The surface this binder covers is a mixed one. Acidic D82 and D89 sit close to G84, H85 and T88 on the target, with E21 and T22 off to one side. Cationic groups, aromatic rings and small polar side chains could all find partners here. The target is a CARD domain-containing protein from the marine worm *Capitella teleta*, and the chain used may be a single domain of it. CARD domains are best known for binding other proteins, often other CARDs.

Target sequence: MALLSEQRKQILTENRVELVETIELHGLWDYLRSHKIVTEQDVARIKLNRTSHEQIGKLLDHLAKRTESDFEAFCECLIATDQGHIATDILCYRTYSAQSPSNKDTCTYRKKKHEKYSFNY

The binder is a 73-residue minibinder, and the residues that matter here lie on its helices 1 and 2. At the start, helix 2 makes the main contacts. Binder K50 forms a salt bridge with target D82, R56 does the same with D89, and Y53 lies against G84, H85 and T88. M49 touches H85, D89 and I90, while R42 and K46 reach E21 and T22.

Starting binder: NRALLRALQEAQQQMAELNQQEAMAMAAAQAFSGEERAELERQNRKKYMKESYHIRQRIMQLQAEIEELRRQQ

Every structure and every outcome below is computed by a model, not measured in a laboratory. Each candidate is compared with the parent, meaning the best design so far, and replaces it only if it is predicted to bind better.

## Y53→S

Q: What's the likely effect of Y53→S on helix 2 of the binder?

A: Likely a loss in binding, so the starting design remains the parent. Y53 rests against G84, H85 and T88 of the target. The serine has no well-defined placement in the model, and those contacts go with the ring. The probable reason is size: serine is too small to cover the surface that tyrosine covers.

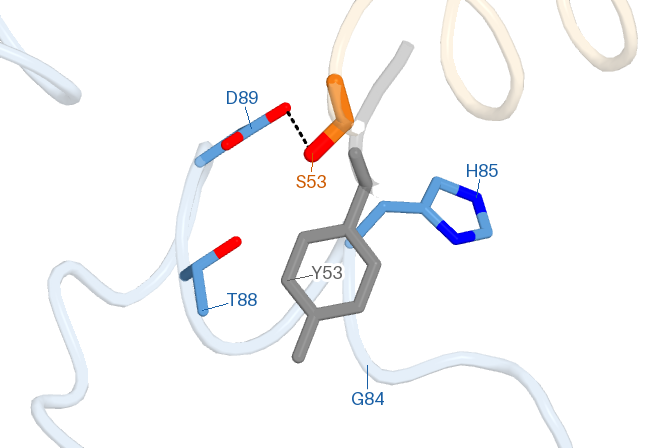
Y53→S on the binder, with the old side chain in gray, the new one in orange and target residues G84, H85, T88 and D89 in blue. Only one of the repeated predictions is pictured each time, with dashes for its possible hydrogen bonds; the description keeps to bonds found in a majority of the models.

## R56→K/A64→L

Q: Does R56→K/A64→L, a pair of helix 2 substitutions, compromise recognition of the target?

A: Yes, recognition is predicted to suffer, and the parent is kept. R56 holds target D89 through a salt bridge. Lysine keeps the positive charge, yet the model shows it making no lasting contact. Position 64 touches nothing before or after. The lost salt bridge is a plausible cause, but the binder also shifts on the target and the two substitutions were made together, so the blame can't be assigned.

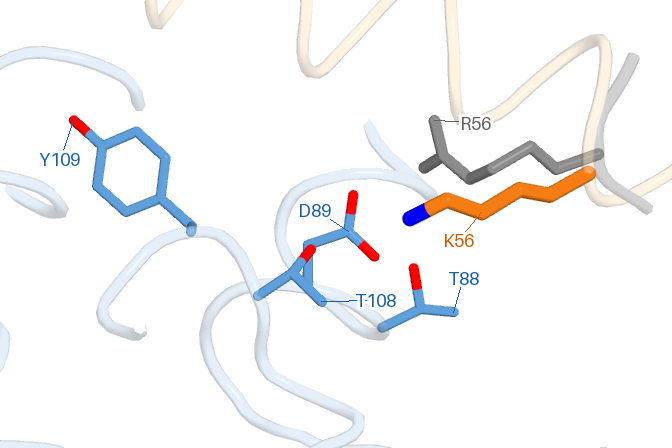
R56→K on the binder, near target residues T88, D89, T108 and Y109.

## Y53→W

Q: How should the Y53→W variant be ranked against the parent in binding the target?

A: Above it, by the model's prediction, so this candidate becomes the new parent. The tyrosine already covers G84, H85 and T88. The tryptophan keeps all three, adds I79, and its side chain hydrogen-bonds to T88 and to the backbone of G84. Nearby, binder Q57 gains a hydrogen bond to T95, while K46 loses T22 and M49 loses I90. A larger aromatic surface that can still hydrogen-bond probably suits this spot.

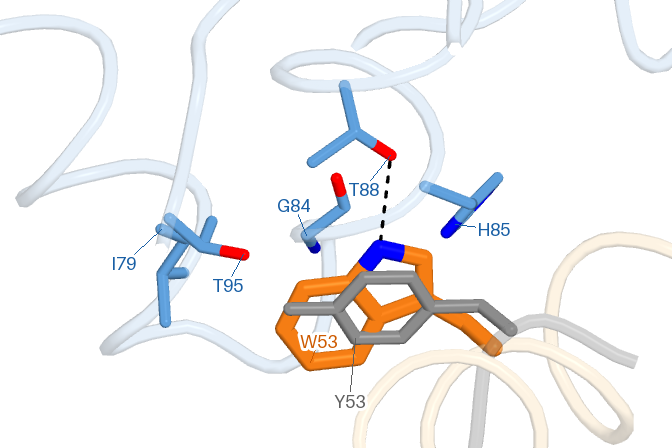
Y53→W on the binder, with target residues I79, G84, H85, T88 and T95.

## Q43→E

Q: Predict the consequence of Q43→E, on helix 2, for target engagement.

A: Probably no change in engagement, and the parent stays. Neither the glutamine nor the glutamate has a steady contact with the target. The substitution adds a negative charge, but the model places no target residue close enough to respond to it, which fits the flat result.

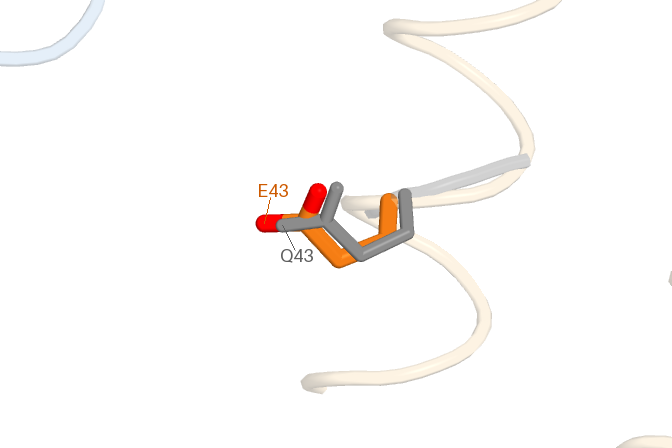
Q43→E on the binder, where no target residue is close enough to be drawn.

## E22→K/H54→L/R56→K

Q: Characterise the binding outcome of E22→K/H54→L/R56→K, one substitution on helix 1 and two on helix 2.

A: Severely impaired binding is predicted, and the parent is retained. In the parent, E22 forms a salt bridge with target K113, and R56 pairs with D89 while lying against Y109. H54 makes only light contact with D82. None of the three replacements settles into a definite position. At position 22 a negative charge facing a lysine has become a positive one, which should repel. How much each substitution contributes can't be told from the trio.

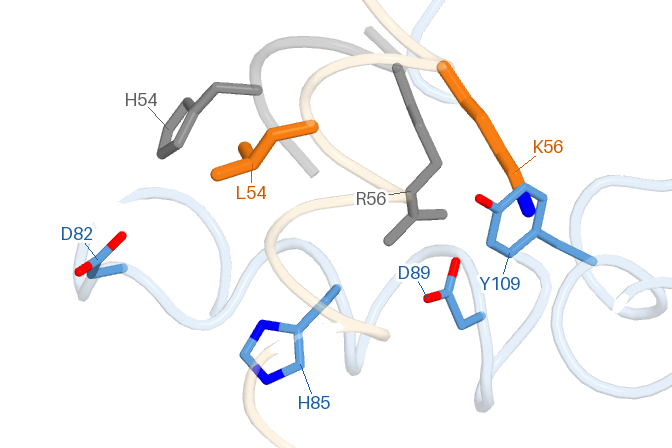
R56→K and H54→L, with the variant laid onto the earlier design's pose, near target residues D82, H85, D89 and Y109.

## K50→R/M60→E/R71→K

Q: What's the likely effect of K50→R/M60→E/R71→K, all on helix 2?

A: Likely no real change, so the parent carries on. K50 pairs with target D82 and lies over H85. The arginine keeps both, adds a salt bridge with E24, and its side chain hydrogen-bonds to the backbone of D82. Against that, M60 packs on Y96 and T106, while the glutamate only grazes Y96 and S97. M49 also loses R110, and position 71 is idle throughout. Gains at one end may be offsetting losses at the other.

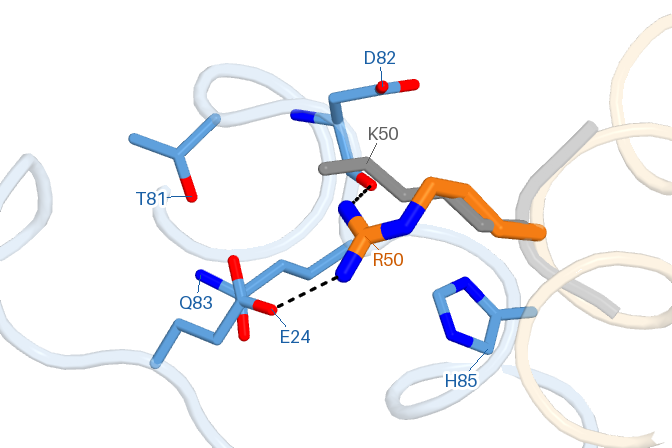
K50→R on the binder, with target residues E24, T81, D82, Q83 and H85.

## E22→Y/L40→I/M49→L

Q: Does E22→Y/L40→I/M49→L compromise recognition of the target?

A: No, recognition is predicted to improve, and this candidate becomes the parent. On helix 1, E22 gives up its salt bridge with K113, and the tyrosine lies against F119 instead. On helix 2, position 49 moves from Y109 and R110 to H85 and Y117, while position 40 has no steady contact either way. The binder shifts, and K46 and K50 both form salt bridges with E24, though K50 loses its salt bridge with D82. An aromatic ring meeting F119 is a sensible match, but the gain belongs to the set of three.

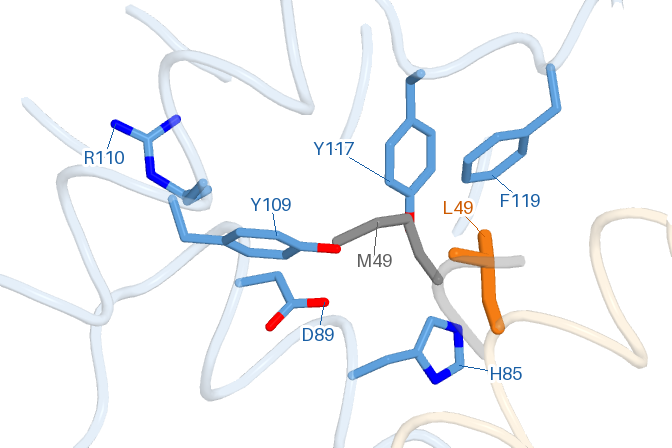
M49→L on the binder, with target residues H85, D89, Y109, R110, Y117 and F119.

## R45→Q/K46→H

Q: How should the R45→Q/K46→H variant, changed at two neighbouring helix 2 positions, be ranked against the parent?

A: Below it, according to the prediction, and the parent stands. R45 only brushes Y117 and F119, whereas the glutamine hydrogen-bonds to H114 and lies against it. K46, however, has a salt bridge with target E24, and the histidine merely grazes that residue and H85. As the pose shifts, K50 loses its own salt bridge with E24. Y48 and L49 pick up new contacts, with Y109, K113 and R110. Weaker charge pairing with E24 is the likeliest reason, though the two substitutions aren't separated.

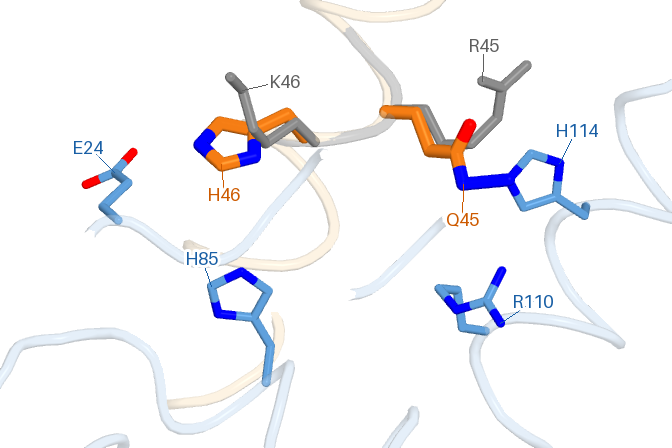
R45→Q and K46→H, with the old binder laid onto the new pose, near target residues E24, H85, R110 and H114.

## K50→A/R56→K/R71→H

Q: Predict the consequence of K50→A/R56→K/R71→H, all on helix 2, for target engagement.

A: Probably much weaker engagement, so the parent is unchanged. K50 pairs with target E24 and packs over D82 and H85. Alanine has no charge and little reach, and just grazes the last two. R56 has its salt bridge with D89, and the lysine finds no steady partner. Position 71 makes no steady contact in either version. Losing two charge pairs at once is a reasonable explanation, but their shares can't be split.

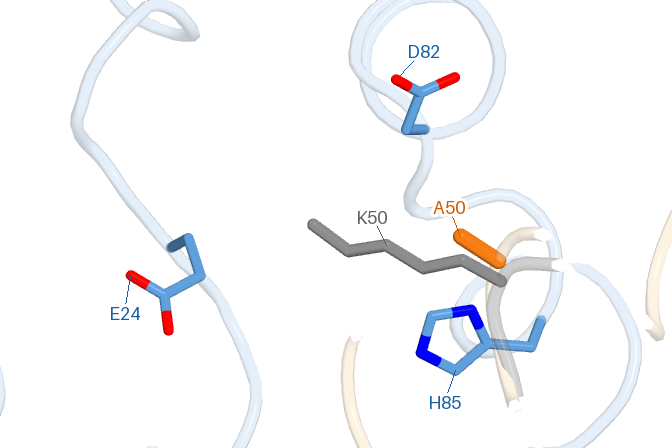
K50→A on the binder, with target residues E24, D82 and H85.

## E51→K/S52→E

Q: Characterise the binding outcome of E51→K/S52→E, two adjacent substitutions on helix 2.

A: Improved binding is predicted, and this candidate is the new parent. Neither E51 nor S52 has a steady contact beforehand, and K51 has none afterwards. E52 hydrogen-bonds to target Y109 and packs against it, though it also sits near D89, which carries the same negative charge. The new contact with Y109 probably outweighs that repulsion. The pose shifts as well, and a contribution from K51 can't be excluded.

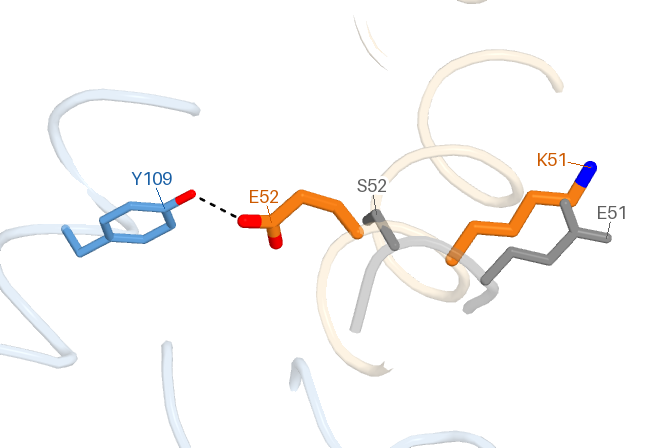
S52→E and E51→K on the binder, beside target residue Y109.

## Y22→R

Q: What's the likely effect of Y22→R, on helix 1?

A: Likely a large loss in binding, so the parent is kept. Since the last shift in pose, Y22 makes only a light contact with Y117, and the arginine has no clear placement. So small a lost contact doesn't account for so large a predicted drop. One possibility is charge: this end of the target carries K113 and R110, which would not welcome another cation.

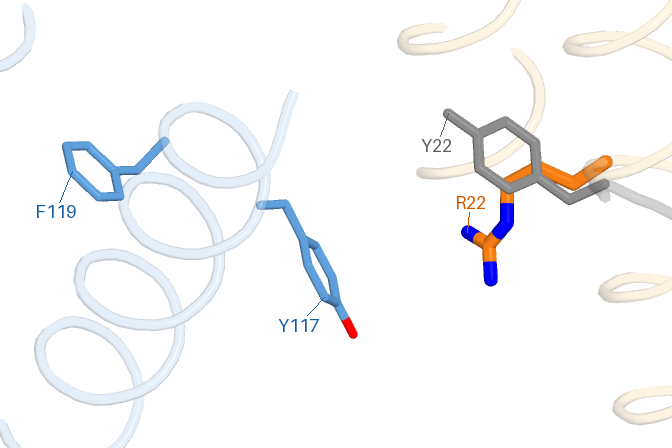
Y22→R on the binder, with target residues Y117 and F119.

## Y22→F/E52→L

Q: Does Y22→F/E52→L, one substitution on each helix, compromise recognition of the target?

A: Yes, recognition is predicted to be badly compromised, and the parent holds. E52 hydrogen-bonds to target Y109 and lies against it, despite its proximity to D89. The leucine has no steady contact, and R56 loses its packing on Y109 too. Y22 gives up its light touch on Y117. Leucine can't replace a hydrogen bond, which is probably part of the story, but the pose moves and the two substitutions arrive together.

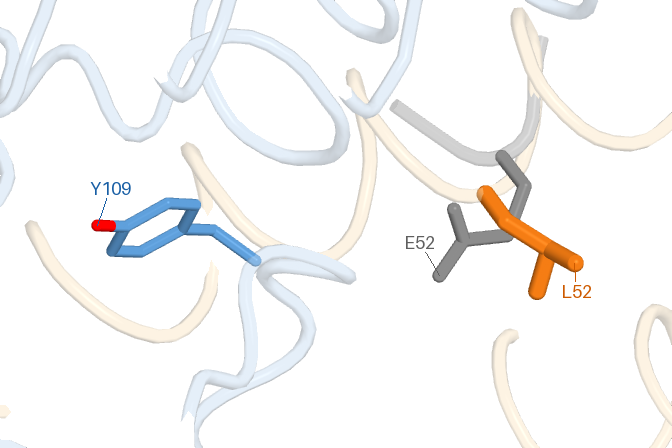
E52→L on the binder, beside target residue Y109.

## E52→S/W53→Y

Q: How should the E52→S/W53→Y variant be ranked against the parent in binding the target?

A: Far below it, on the model's prediction, so the parent remains. Both substitutions bring back the residue of the starting design. E52 has its hydrogen bond to Y109. W53 covers I79, G84, H85 and T88, with hydrogen bonds to T88 and the G84 backbone. Neither replacement takes up a definite position. Both are smaller, so lost contact area is a likely factor, shared in unknown proportion.

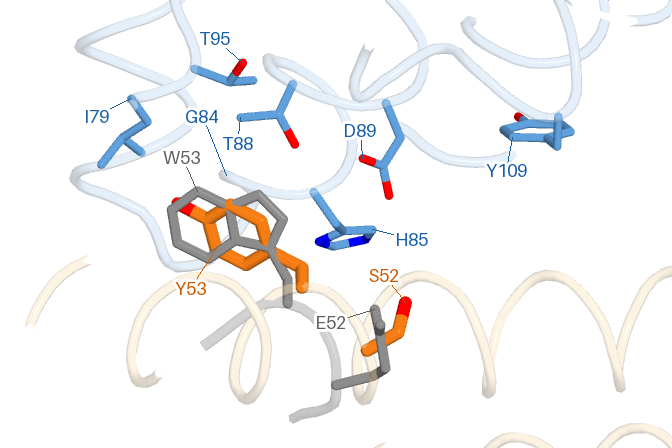
W53→Y and E52→S on the binder, with target residues I79, G84, H85, T88, D89, T95 and Y109.

## Q20→F

Q: Predict the consequence of Q20→F, on helix 1, for target engagement.

A: Probably no change in engagement, and the parent stays in place. Neither the glutamine nor the phenylalanine makes a steady contact with the target. Elsewhere, binder Y48 and E52 pack on K113, and E52 forms a salt bridge with it. Those additions look favorable, yet the ranking doesn't move, and the contacts don't say why.

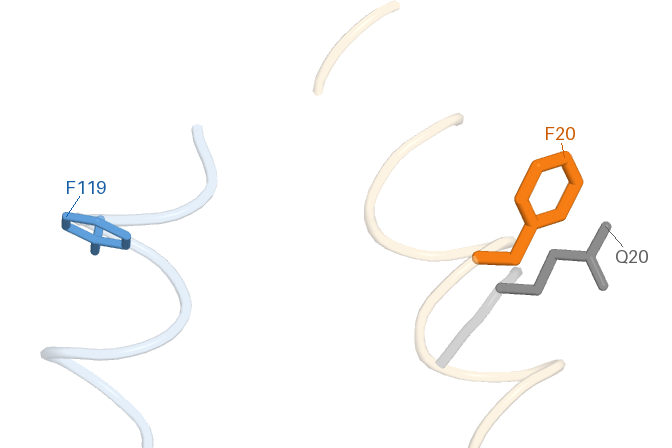
Q20→F on the binder, with target residue F119 nearby.

## Y22→F

Q: Characterise the binding outcome of Y22→F, made alone on helix 1.

A: Unchanged binding is predicted, so the parent carries on. Both rings touch Y117 lightly, though the pose shifts somewhat. The tyrosine's hydroxyl therefore seems to matter little here. This also sheds light on Y22→F/E52→L: with Y22→F neutral by itself, that large predicted loss points to E52→L, or to the two acting together.

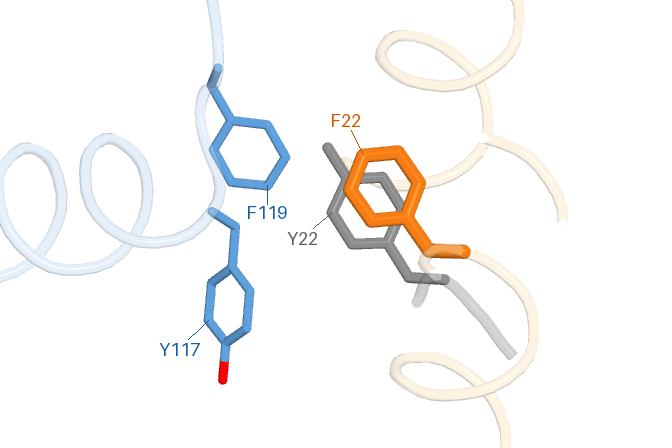
Y22→F on the binder, with target residues Y117 and F119.

## K50→F/W53→S

Q: What's the likely effect of K50→F/W53→S, both on helix 2?

A: Likely a large loss in binding, and the parent is not replaced. K50 pairs with target E24 and packs on D82 and H85, while W53 covers I79, G84, H85 and T88 and hydrogen-bonds to two of them. Neither new side chain is placed with any certainty. Phenylalanine has bulk but no charge to offer E24, and serine has little surface, so both could plausibly hurt. The pair doesn't reveal which matters more.

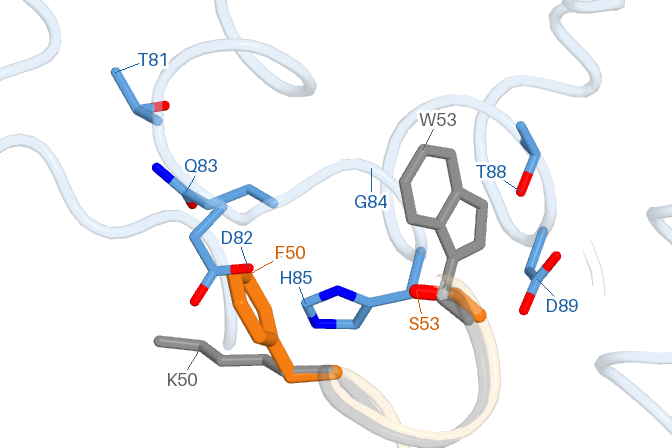
K50→F and W53→S, with the variant laid onto the earlier design's pose, near target residues T81, D82, Q83, G84, H85, T88 and D89.

## What this target wants

The best design is the E51→K/S52→E candidate, which also carries Y53→W and E22→Y/L40→I/M49→L. It is predicted to bind far better than the starting design.

Final binder: NRALLRALQEAQQQMAELNQQYAMAMAAAQAFSGEERAEIERQNRKKYLKKEWHIRQRIMQLQAEIEELRRQQ

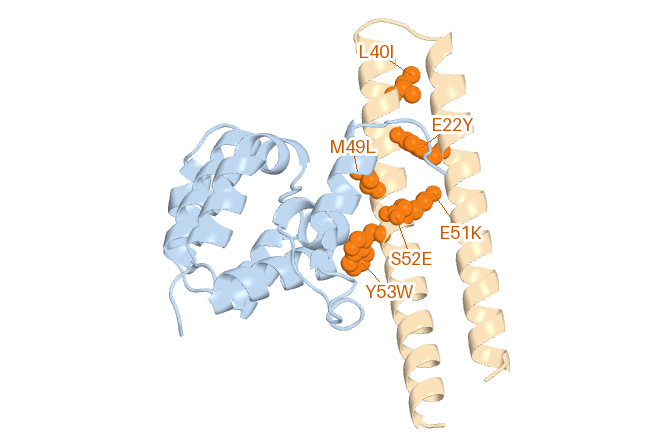
The whole final complex, with the target in pale blue, the binder in pale orange and the side chains that differ from the start as orange spheres.

The predictions favor a helix 2 that puts one large aromatic residue among several charged ones. Position 53 is the clearest case. Tryptophan ranks above tyrosine, and serine ranks below it, so the pocket formed by I79, G84, H85 and T88 seems to want a broad ring that can also hydrogen-bond.

Around it, positive charge answers the target's acids. Position 50 wants lysine or arginine facing E24 and D82; alanine and phenylalanine appear only in combinations that fare much worse. Position 46 seems to want lysine for E24, though histidine was tried only alongside another substitution. Position 56 favors arginine for D89. Lysine there features in three losing combinations and never alone, so equal charge may not be enough.

Position 52 favors glutamate, which reaches Y109 even with D89 close by. Leucine and serine both coincide with large predicted losses, always in company. On helix 1, position 22 accepts tyrosine or phenylalanine equally, while arginine is strongly disfavored, and lysine appears in a failing trio. Extra positive charge is best avoided there.

Positions 20 and 43, which have no steady contact with the target, tolerate the single substitutions tried. Effort is better spent on the residues that touch the target: keep the tryptophan, keep the charge pairs, and avoid trading either for something small or greasy.